# Designing a minibinder for a Mizugakiibacter anti-sigma factor antagonist

How can a small protein grip a surface that is both greasy and charged? This site on an anti-sigma factor antagonist from Mizugakiibacter is mostly helical, with leucine, phenylalanine, valine and isoleucine lying among serines, arginines and a lysine. A binder must cover the nonpolar side chains without stranding polar groups away from water.

Target sequence, possibly one domain of the protein: MALDIQTAADAQGRCRIVLRGMLDAGTSPRLDQELERVLRDGAPRALVFDLAGLEYVSSAGLRVLFKARRAMQQHGAPLLMVGPQPQVRKVFEIVRATPLDEIFASTEELDRYLDTIQRRMLDAGDEDD

Starting binder, 63 residues: MFTFEEKKEILRRIAPILFKEILELDIHDNSPEGKKIKKFALPAFDITIKTLFKVEEEEAKNQ

In silico complex, binder last:
């Protein structure tokens, strides 16, 4: 079983982690290490898991994902999930640990959500300097 | 004999309970009891999910 992990940060301080393959007891330590690195110097403004290539998640993998969610919540920043395959999405729904409004079907849907949040922040700060 | 709905209800109630315990596991708890909980809780959740999906497949064939 194999897992490919690709991490990228953007100019807005958001971090995207792309997962491809199998997230299980054998591969989840690699993701755990990557998350440690991402969070070492403070949380990003948002952490996005791109799950379109993720074919399987076990209990060990879920634990790592939800540990990351707890860490992001402690920093007051969102953790968002994009494109989970039906079998993976169903596991998330069964465990009732992730609000459905934080799971997005596509990158376009996620981008619209993030733009809405950013616009709200700009409107709230729309005062004279 | 449980109906498909009863089997699904039981498994859907068990899965989040097991997952809550899995989230609370301390990876630094190296006592024999802590190790036994880790050894059994993770596979128990995985089996519960697999069984739920199997029940749903069986239901679809019979509907």
């Amino acid at each position: 079983m194999a897992l490919d992990i690709q991490t990228a940060a953007d100019a807005q301080g958001r971090c995207r982690i792309v997962l491809r393959g199998m997230l299980d007891a054998g591969t989840s330590p690699r993701l755990d290490q990557e998350l440690e690195r991402v969070l070492r110097d403070g949380a990003p403004r948002a952490l996005v898991f791109d799950l379109a290539g993720l074919e399987y998640v076990s209990s060990a993998g879920l634990r790592v994902l939800f540990k990351a969610r707890r860490a992001m919540q402690q920093h007051g920043a969102p953790l968002l999930m994009v494109g989970p395959q039906p079998q993976v999405r169903k596991v998330f729904e069964i465990v009732r640990a992730t609000p459905l409004d934080e799971i997005f079907a596509s990158t376009e849907e996620l981008d619209r959500y993030l733009d809405t949040i950013q616009r709200r922040m700009l409107d709230a700060g729309d005062e004279d300097d | 004999m449980f109906t498909f709905e009863e089997k699904k209800e039981i498994l859907r109630r068990i899965a989040p309970i097991l997952f809550k315990e899995i989230l609370e596991l301390d990876i630094h708890d190296n006592s024999p009891e802590g190790k036994k909980i880790k050894k059994f809780a993770l596979p128990a959740f995985d089996i519960t999910i697999k069984t739920l999906f199997k029940v749903e497949e069986e239901e679809a064939k019979n509907q």

All structures and binding outcomes here are computed, not measured. Each mutant carries swaps in the binder and is compared with the reference, the best design up to that point.

## 1. Position 52

Problem: The binder's L52, in its second helix, rests against the target's I94. What does L to Y at position 52 do?

Solution: Computed binding goes up, and this mutant becomes the reference. Y52 keeps I94 and also reaches the target's K90, probably because a ring can cover the lysine's hydrocarbon stem. The binder's R12 no longer sits near that like charge.

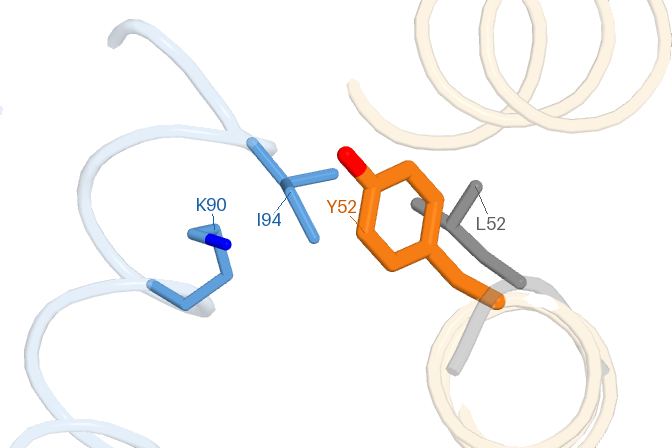
L to Y at position 52 beside the target's K90 and I94, with the old side chain gray, the new one orange and target residues blue. The close-ups each come from a single predicted structure, whose polar contacts are dashed; the description keeps to bonds found in a majority of the models.

## 2. Positions 42 and 53

Problem: L42 touches the target's S59 and makes a backbone hydrogen bond to it, while F53 covers the target's Q87, K90 and V91. What follows from L to N at position 42 with F to Q at position 53?

Solution: Computed binding drops sharply, and the complex cannot be modelled reliably. Losing nonpolar surface is a plausible cause, though neither swap can be blamed alone.

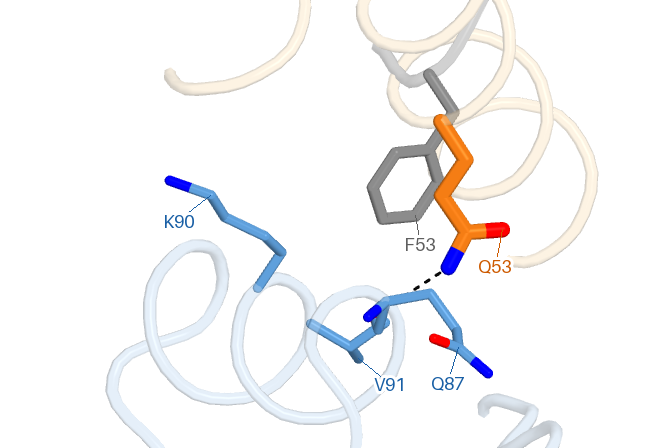
F to Q at position 53, with the target's Q87, K90 and V91.

## 3. Position 42

Problem: How does L to W at position 42, beside the target's S59, fare by itself?

Solution: Computed binding goes down. W42 touches the target's S59 and R63, but the binder's I22 loses R63 as its I27 meets the target's R70. The bulky ring may push neighbouring residues out of place.

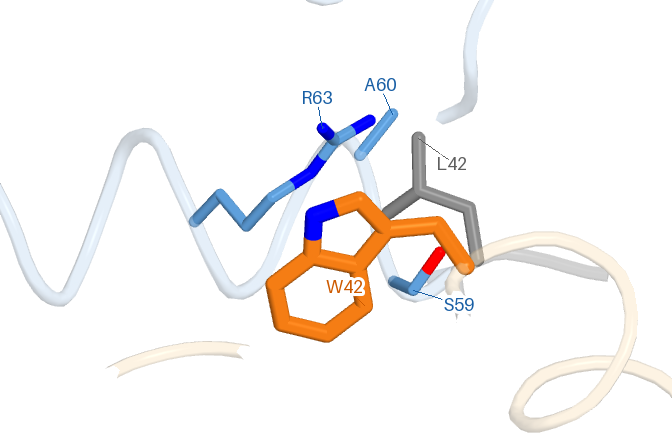
L to W at position 42, with the target's S59, A60 and R63.

## 4. Position 16

Problem: P16, in the binder's first helix, lies against the target's V95 and R96. What about P to K at position 16?

Solution: Computed binding rises, so K16 joins the reference. It touches the target's I94 and R96, while the binder's R12 gains I94 and its I27 gains the target's R70. Removing proline may let the helix settle better, enough to outweigh like charges near the target's R96 and R63, from the binder's K16 and K38 respectively.

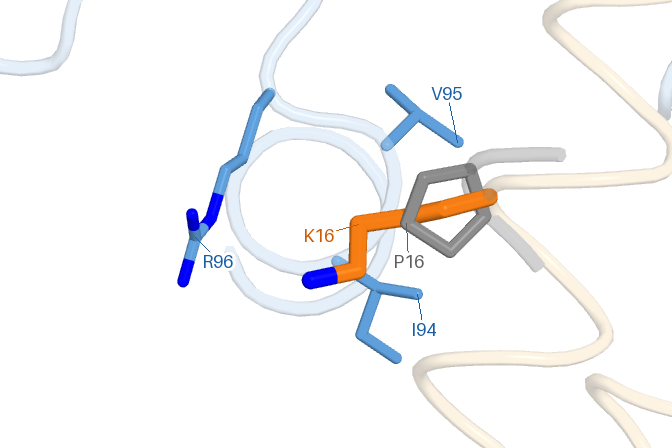
P to K at position 16, with the target's I94, V95 and R96.

## 5. Position 53

Problem: F53 spans the target's Q87, K90 and V91. What happens with F to V at position 53?

Solution: The mutant's computed binding falls steeply. V53 only grazes K90, and the binder's D26 and I27 lose their contacts with the target's R63 and R70. Valine is nonpolar too, so the ring's size and reach probably matter.

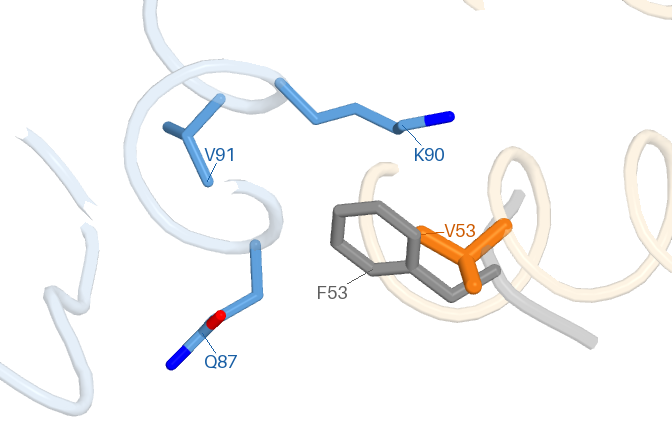
F to V at position 53, with the target's Q87, K90 and V91.

## 6. Position 26

Problem: D26, in the first helix, forms a salt bridge with the target's R63. What is the effect of D to L at position 26?

Solution: Computed binding goes far down. L26 leans on the target's F66 and the binder's D29 pairs with R63 instead, while I27 leaves the target's R70. Neither new contact seems to replace the original charge pair.

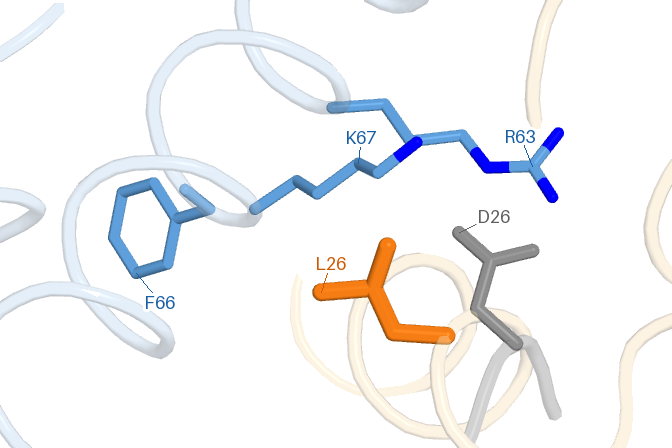
D to L at position 26, with the target's R63, F66 and K67.

## 7. Positions 42 and 45

Problem: L42 now touches the target's S59 and R63, and F45 sits on the target's S59, L62 and V95. How do L to I at position 42 and F to Y at position 45 work together?

Solution: Together they lower computed binding. I42 scarcely reaches S59 and lacks the backbone hydrogen bond, while Y45 loses L62. Either isoleucine's branching or a hydroxyl in a greasy patch could be responsible.

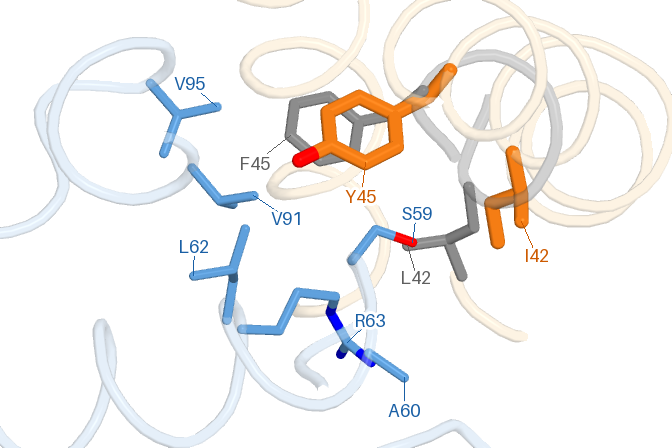
L to I at position 42 and F to Y at position 45, with target residues including S59, L62, R63 and V95.

## 8. Positions 12 and 56

Problem: R12 touches the target's I94, and E56 forms a salt bridge with the target's K90. What comes of R to F at position 12 with E to Q at position 56?

Solution: There is a large fall in computed binding, and no trustworthy bound structure emerges. Removing the acid that partners K90 may contribute, but its effect cannot be separated from that of the new ring.

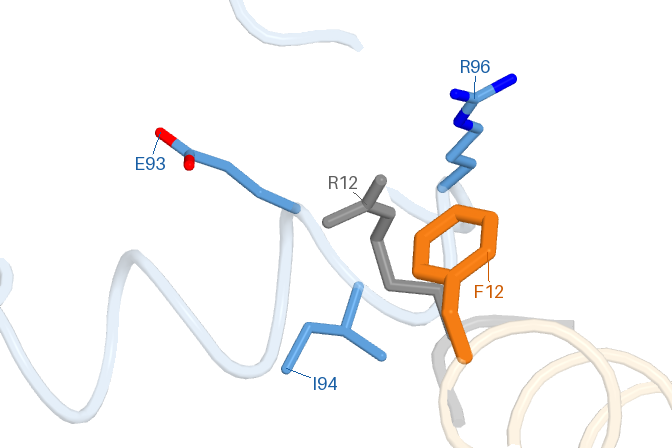
R to F at position 12, with the target's E93, I94 and R96.

## 9. Positions 35 and 39

Problem: K35 and K39, in the second helix, make no lasting contact with the target. What do K to E at position 35 and K to Q at position 39 do?

Solution: Computed binding goes up, and the reference takes both swaps. Neither new residue touches the target steadily, so contacts do not explain the gain. A less positive binder may suit this basic site.

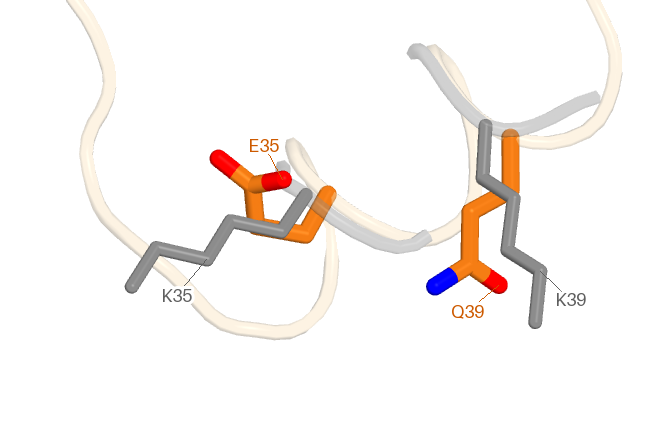
K to E at position 35 and K to Q at position 39, with no target residue near enough to draw.

## 10. Position 26

Problem: With D26 paired to the target's R63, what does D to S at position 26 bring?

Solution: It brings a steep drop in computed binding. S26 hardly touches R63. Since leucine and serine both fare badly, the negative charge is probably what counts.

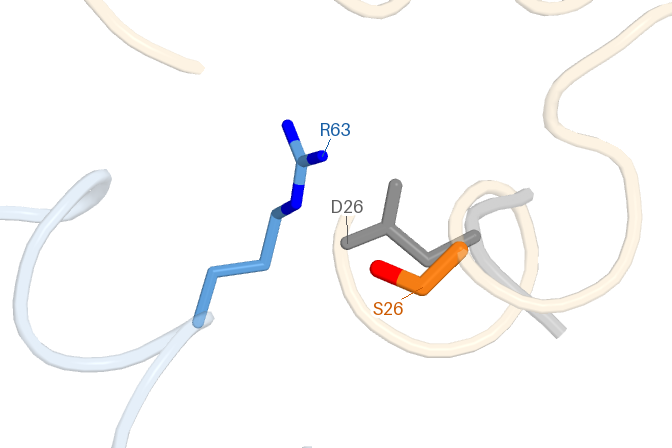
D to S at position 26, with the target's R63.

## 11. Position 19

Problem: F19, in the first helix, covers the target's L62, F66 and V95. How does F to M at position 19 compare?

Solution: Computed binding holds roughly steady, and the reference keeps F19. M19 retains L62 and V95 and trades F66 for the target's S59, suggesting that a flexible nonpolar chain can stand in for the ring.

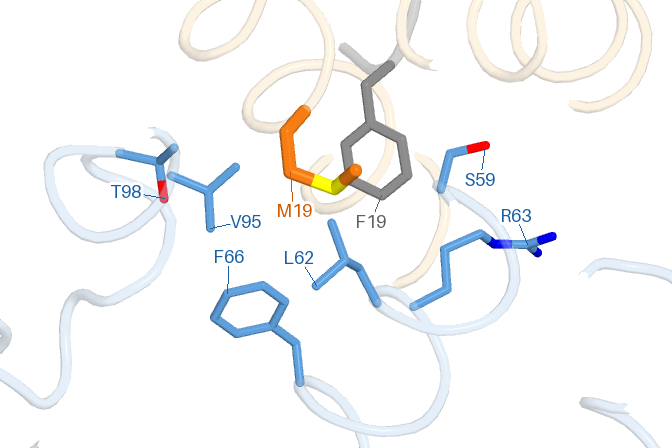
F to M at position 19, with target residues including S59, L62, F66 and V95.

## 12. Position 22

Problem: I22 rests on the target's R63. What about I to M at position 22?

Solution: Down goes computed binding, although M22 still touches R63. The contacts offer no explanation, but isoleucine's compact, stiffer shape may fit better.

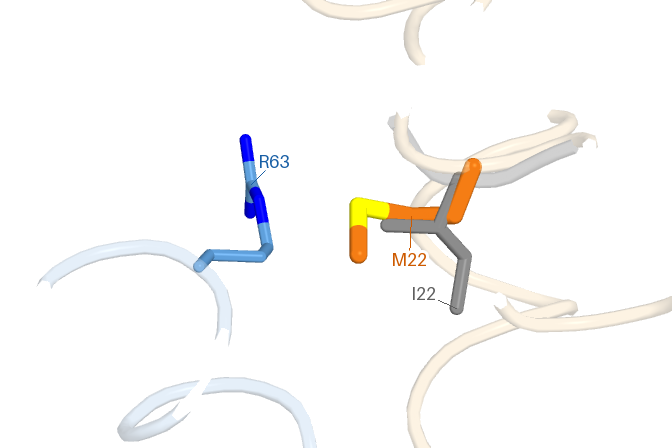
I to M at position 22, with the target's R63.

## 13. Position 22

Problem: At the same contact with the target's R63, what does I to F at position 22 do?

Solution: Computed binding falls a long way. F22 finds no stable partner, and the binder's D26 loses its salt bridge as L23 moves against R63. The ring probably disturbs the fit around this arginine.

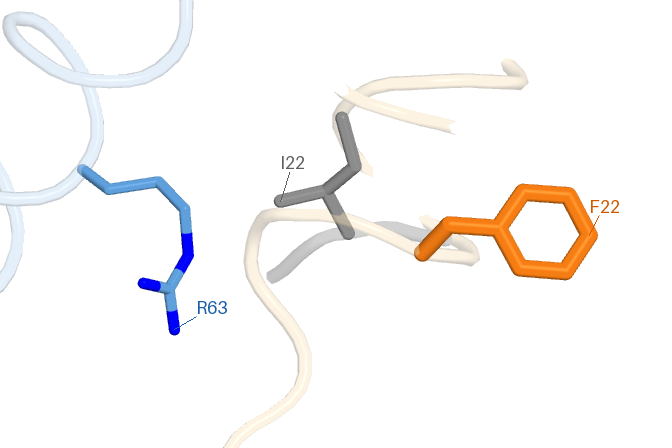
I to F at position 22, with the target's R63.

## 14. Position 27

Problem: I27, in the first helix, touches the target's R70. What results from I to W at position 27?

Solution: Computed binding declines. W27 gives up R70 and merely brushes the target's R63, so the larger side chain seems unable to settle where isoleucine sits.

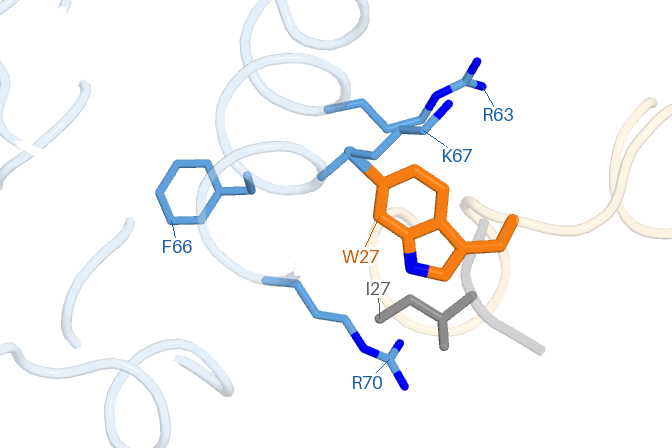
I to W at position 27, with the old binder laid onto the new pose and the target's R63, F66, K67 and R70.

## 15. Positions 12 and 42

Problem: R12 lies on the target's I94, and L42 on the target's S59 and R63. What happens with R to E at position 12 and L to M at position 42?

Solution: Computed binding climbs, and both swaps enter the reference. E12 keeps I94 and takes over the salt bridge to the target's K90 from the binder's E56. Y52 leaves I94 and hydrogen-bonds to K90. M42 keeps the backbone hydrogen bond and adds the target's A60. Charge matching and a flexible fit could each help, but neither swap is tested alone.

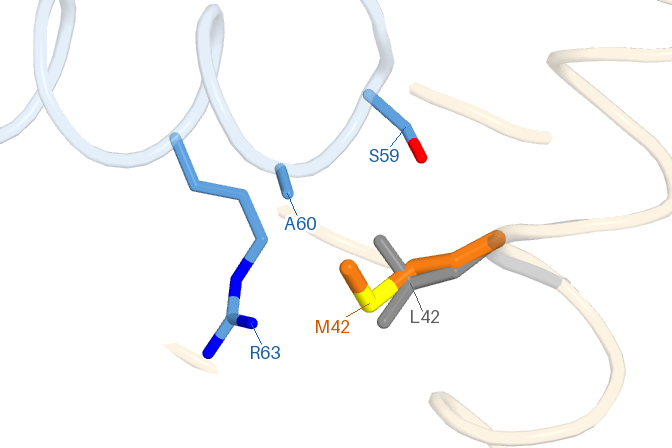
L to M at position 42, with the target's S59, A60 and R63.

## 16. Positions 38 and 42

Problem: K38 sits near the target's like-charged R63, and M42 covers the target's S59, A60 and R63. What about K to R at position 38 with M to Y at position 42?

Solution: Computed binding goes down sharply. R38 remains near R63, and Y42 adds a hydrogen bond to it, but the binder's I22 loses R63 and its I49 loses the target's I94. Ring crowding would fit the tryptophan result, though R38 may share the blame.

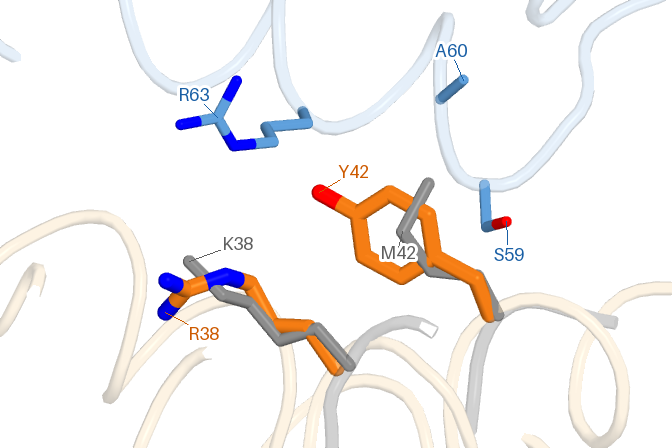
K to R at position 38 and M to Y at position 42, with the target's S59, A60 and R63.

## 17. Position 45

Problem: F45 contacts the target's S59, L62 and V95. What is the effect of F to V at position 45?

Solution: The loss in computed binding is large. V45 reaches only S59, probably leaving the nonpolar patch poorly covered. A new salt bridge from the binder's E35 to the target's R63 does not make up for it.

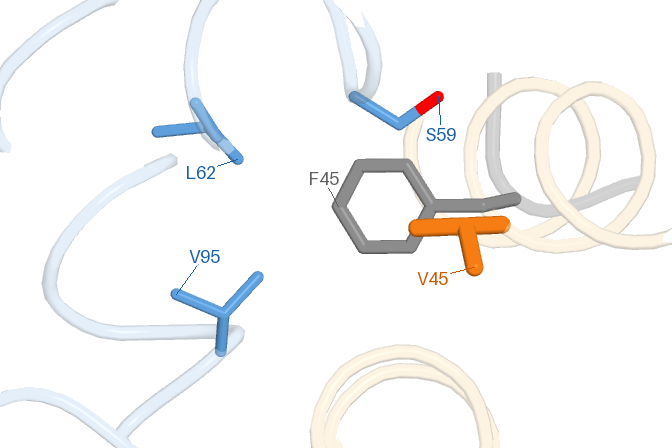
F to V at position 45, with the target's S59, L62 and V95.

## What this target wants

The best design is mutant 15, carrying E12, K16, E35, Q39, M42 and Y52. Its computed binding is far above the starting binder's, and its interface is predicted with confidence.

Final sequence: MFTFEEKKEILERIAKILFKEILELDIHDNSPEGEKIKQFAMPAFDITIKTYFKVEEEEAKNQ

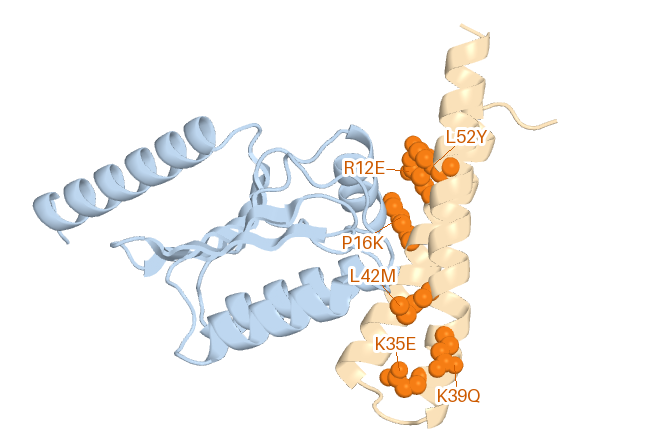
The final complex, with the target pale blue, the binder pale orange and side chains that differ from the start as orange spheres.

The predictions favor large nonpolar side chains at the core: F45 and either F19 or M19 over the target's L62 and V95, and F53 over the target's Q87, K90 and V91. They also favor partners for the target's positive charges, with D26 at R63, Y52 at K90 and, less certainly, E12 at K90.

Isoleucine suits binder positions 22 and 27, lysine beats proline at 16, and position 42 appears to suit leucine or methionine. The binder's D46 hydrogen-bonds to the target's S59, and its L23 and I49 cover the target's F66 and I94, though none of these is varied.

The predictions argue against shrinking the rings at 45 or 53, removing the charge at 26, placing bulky aromatics at 22, 27 or 42, and perhaps carrying spare positive charge near this basic surface.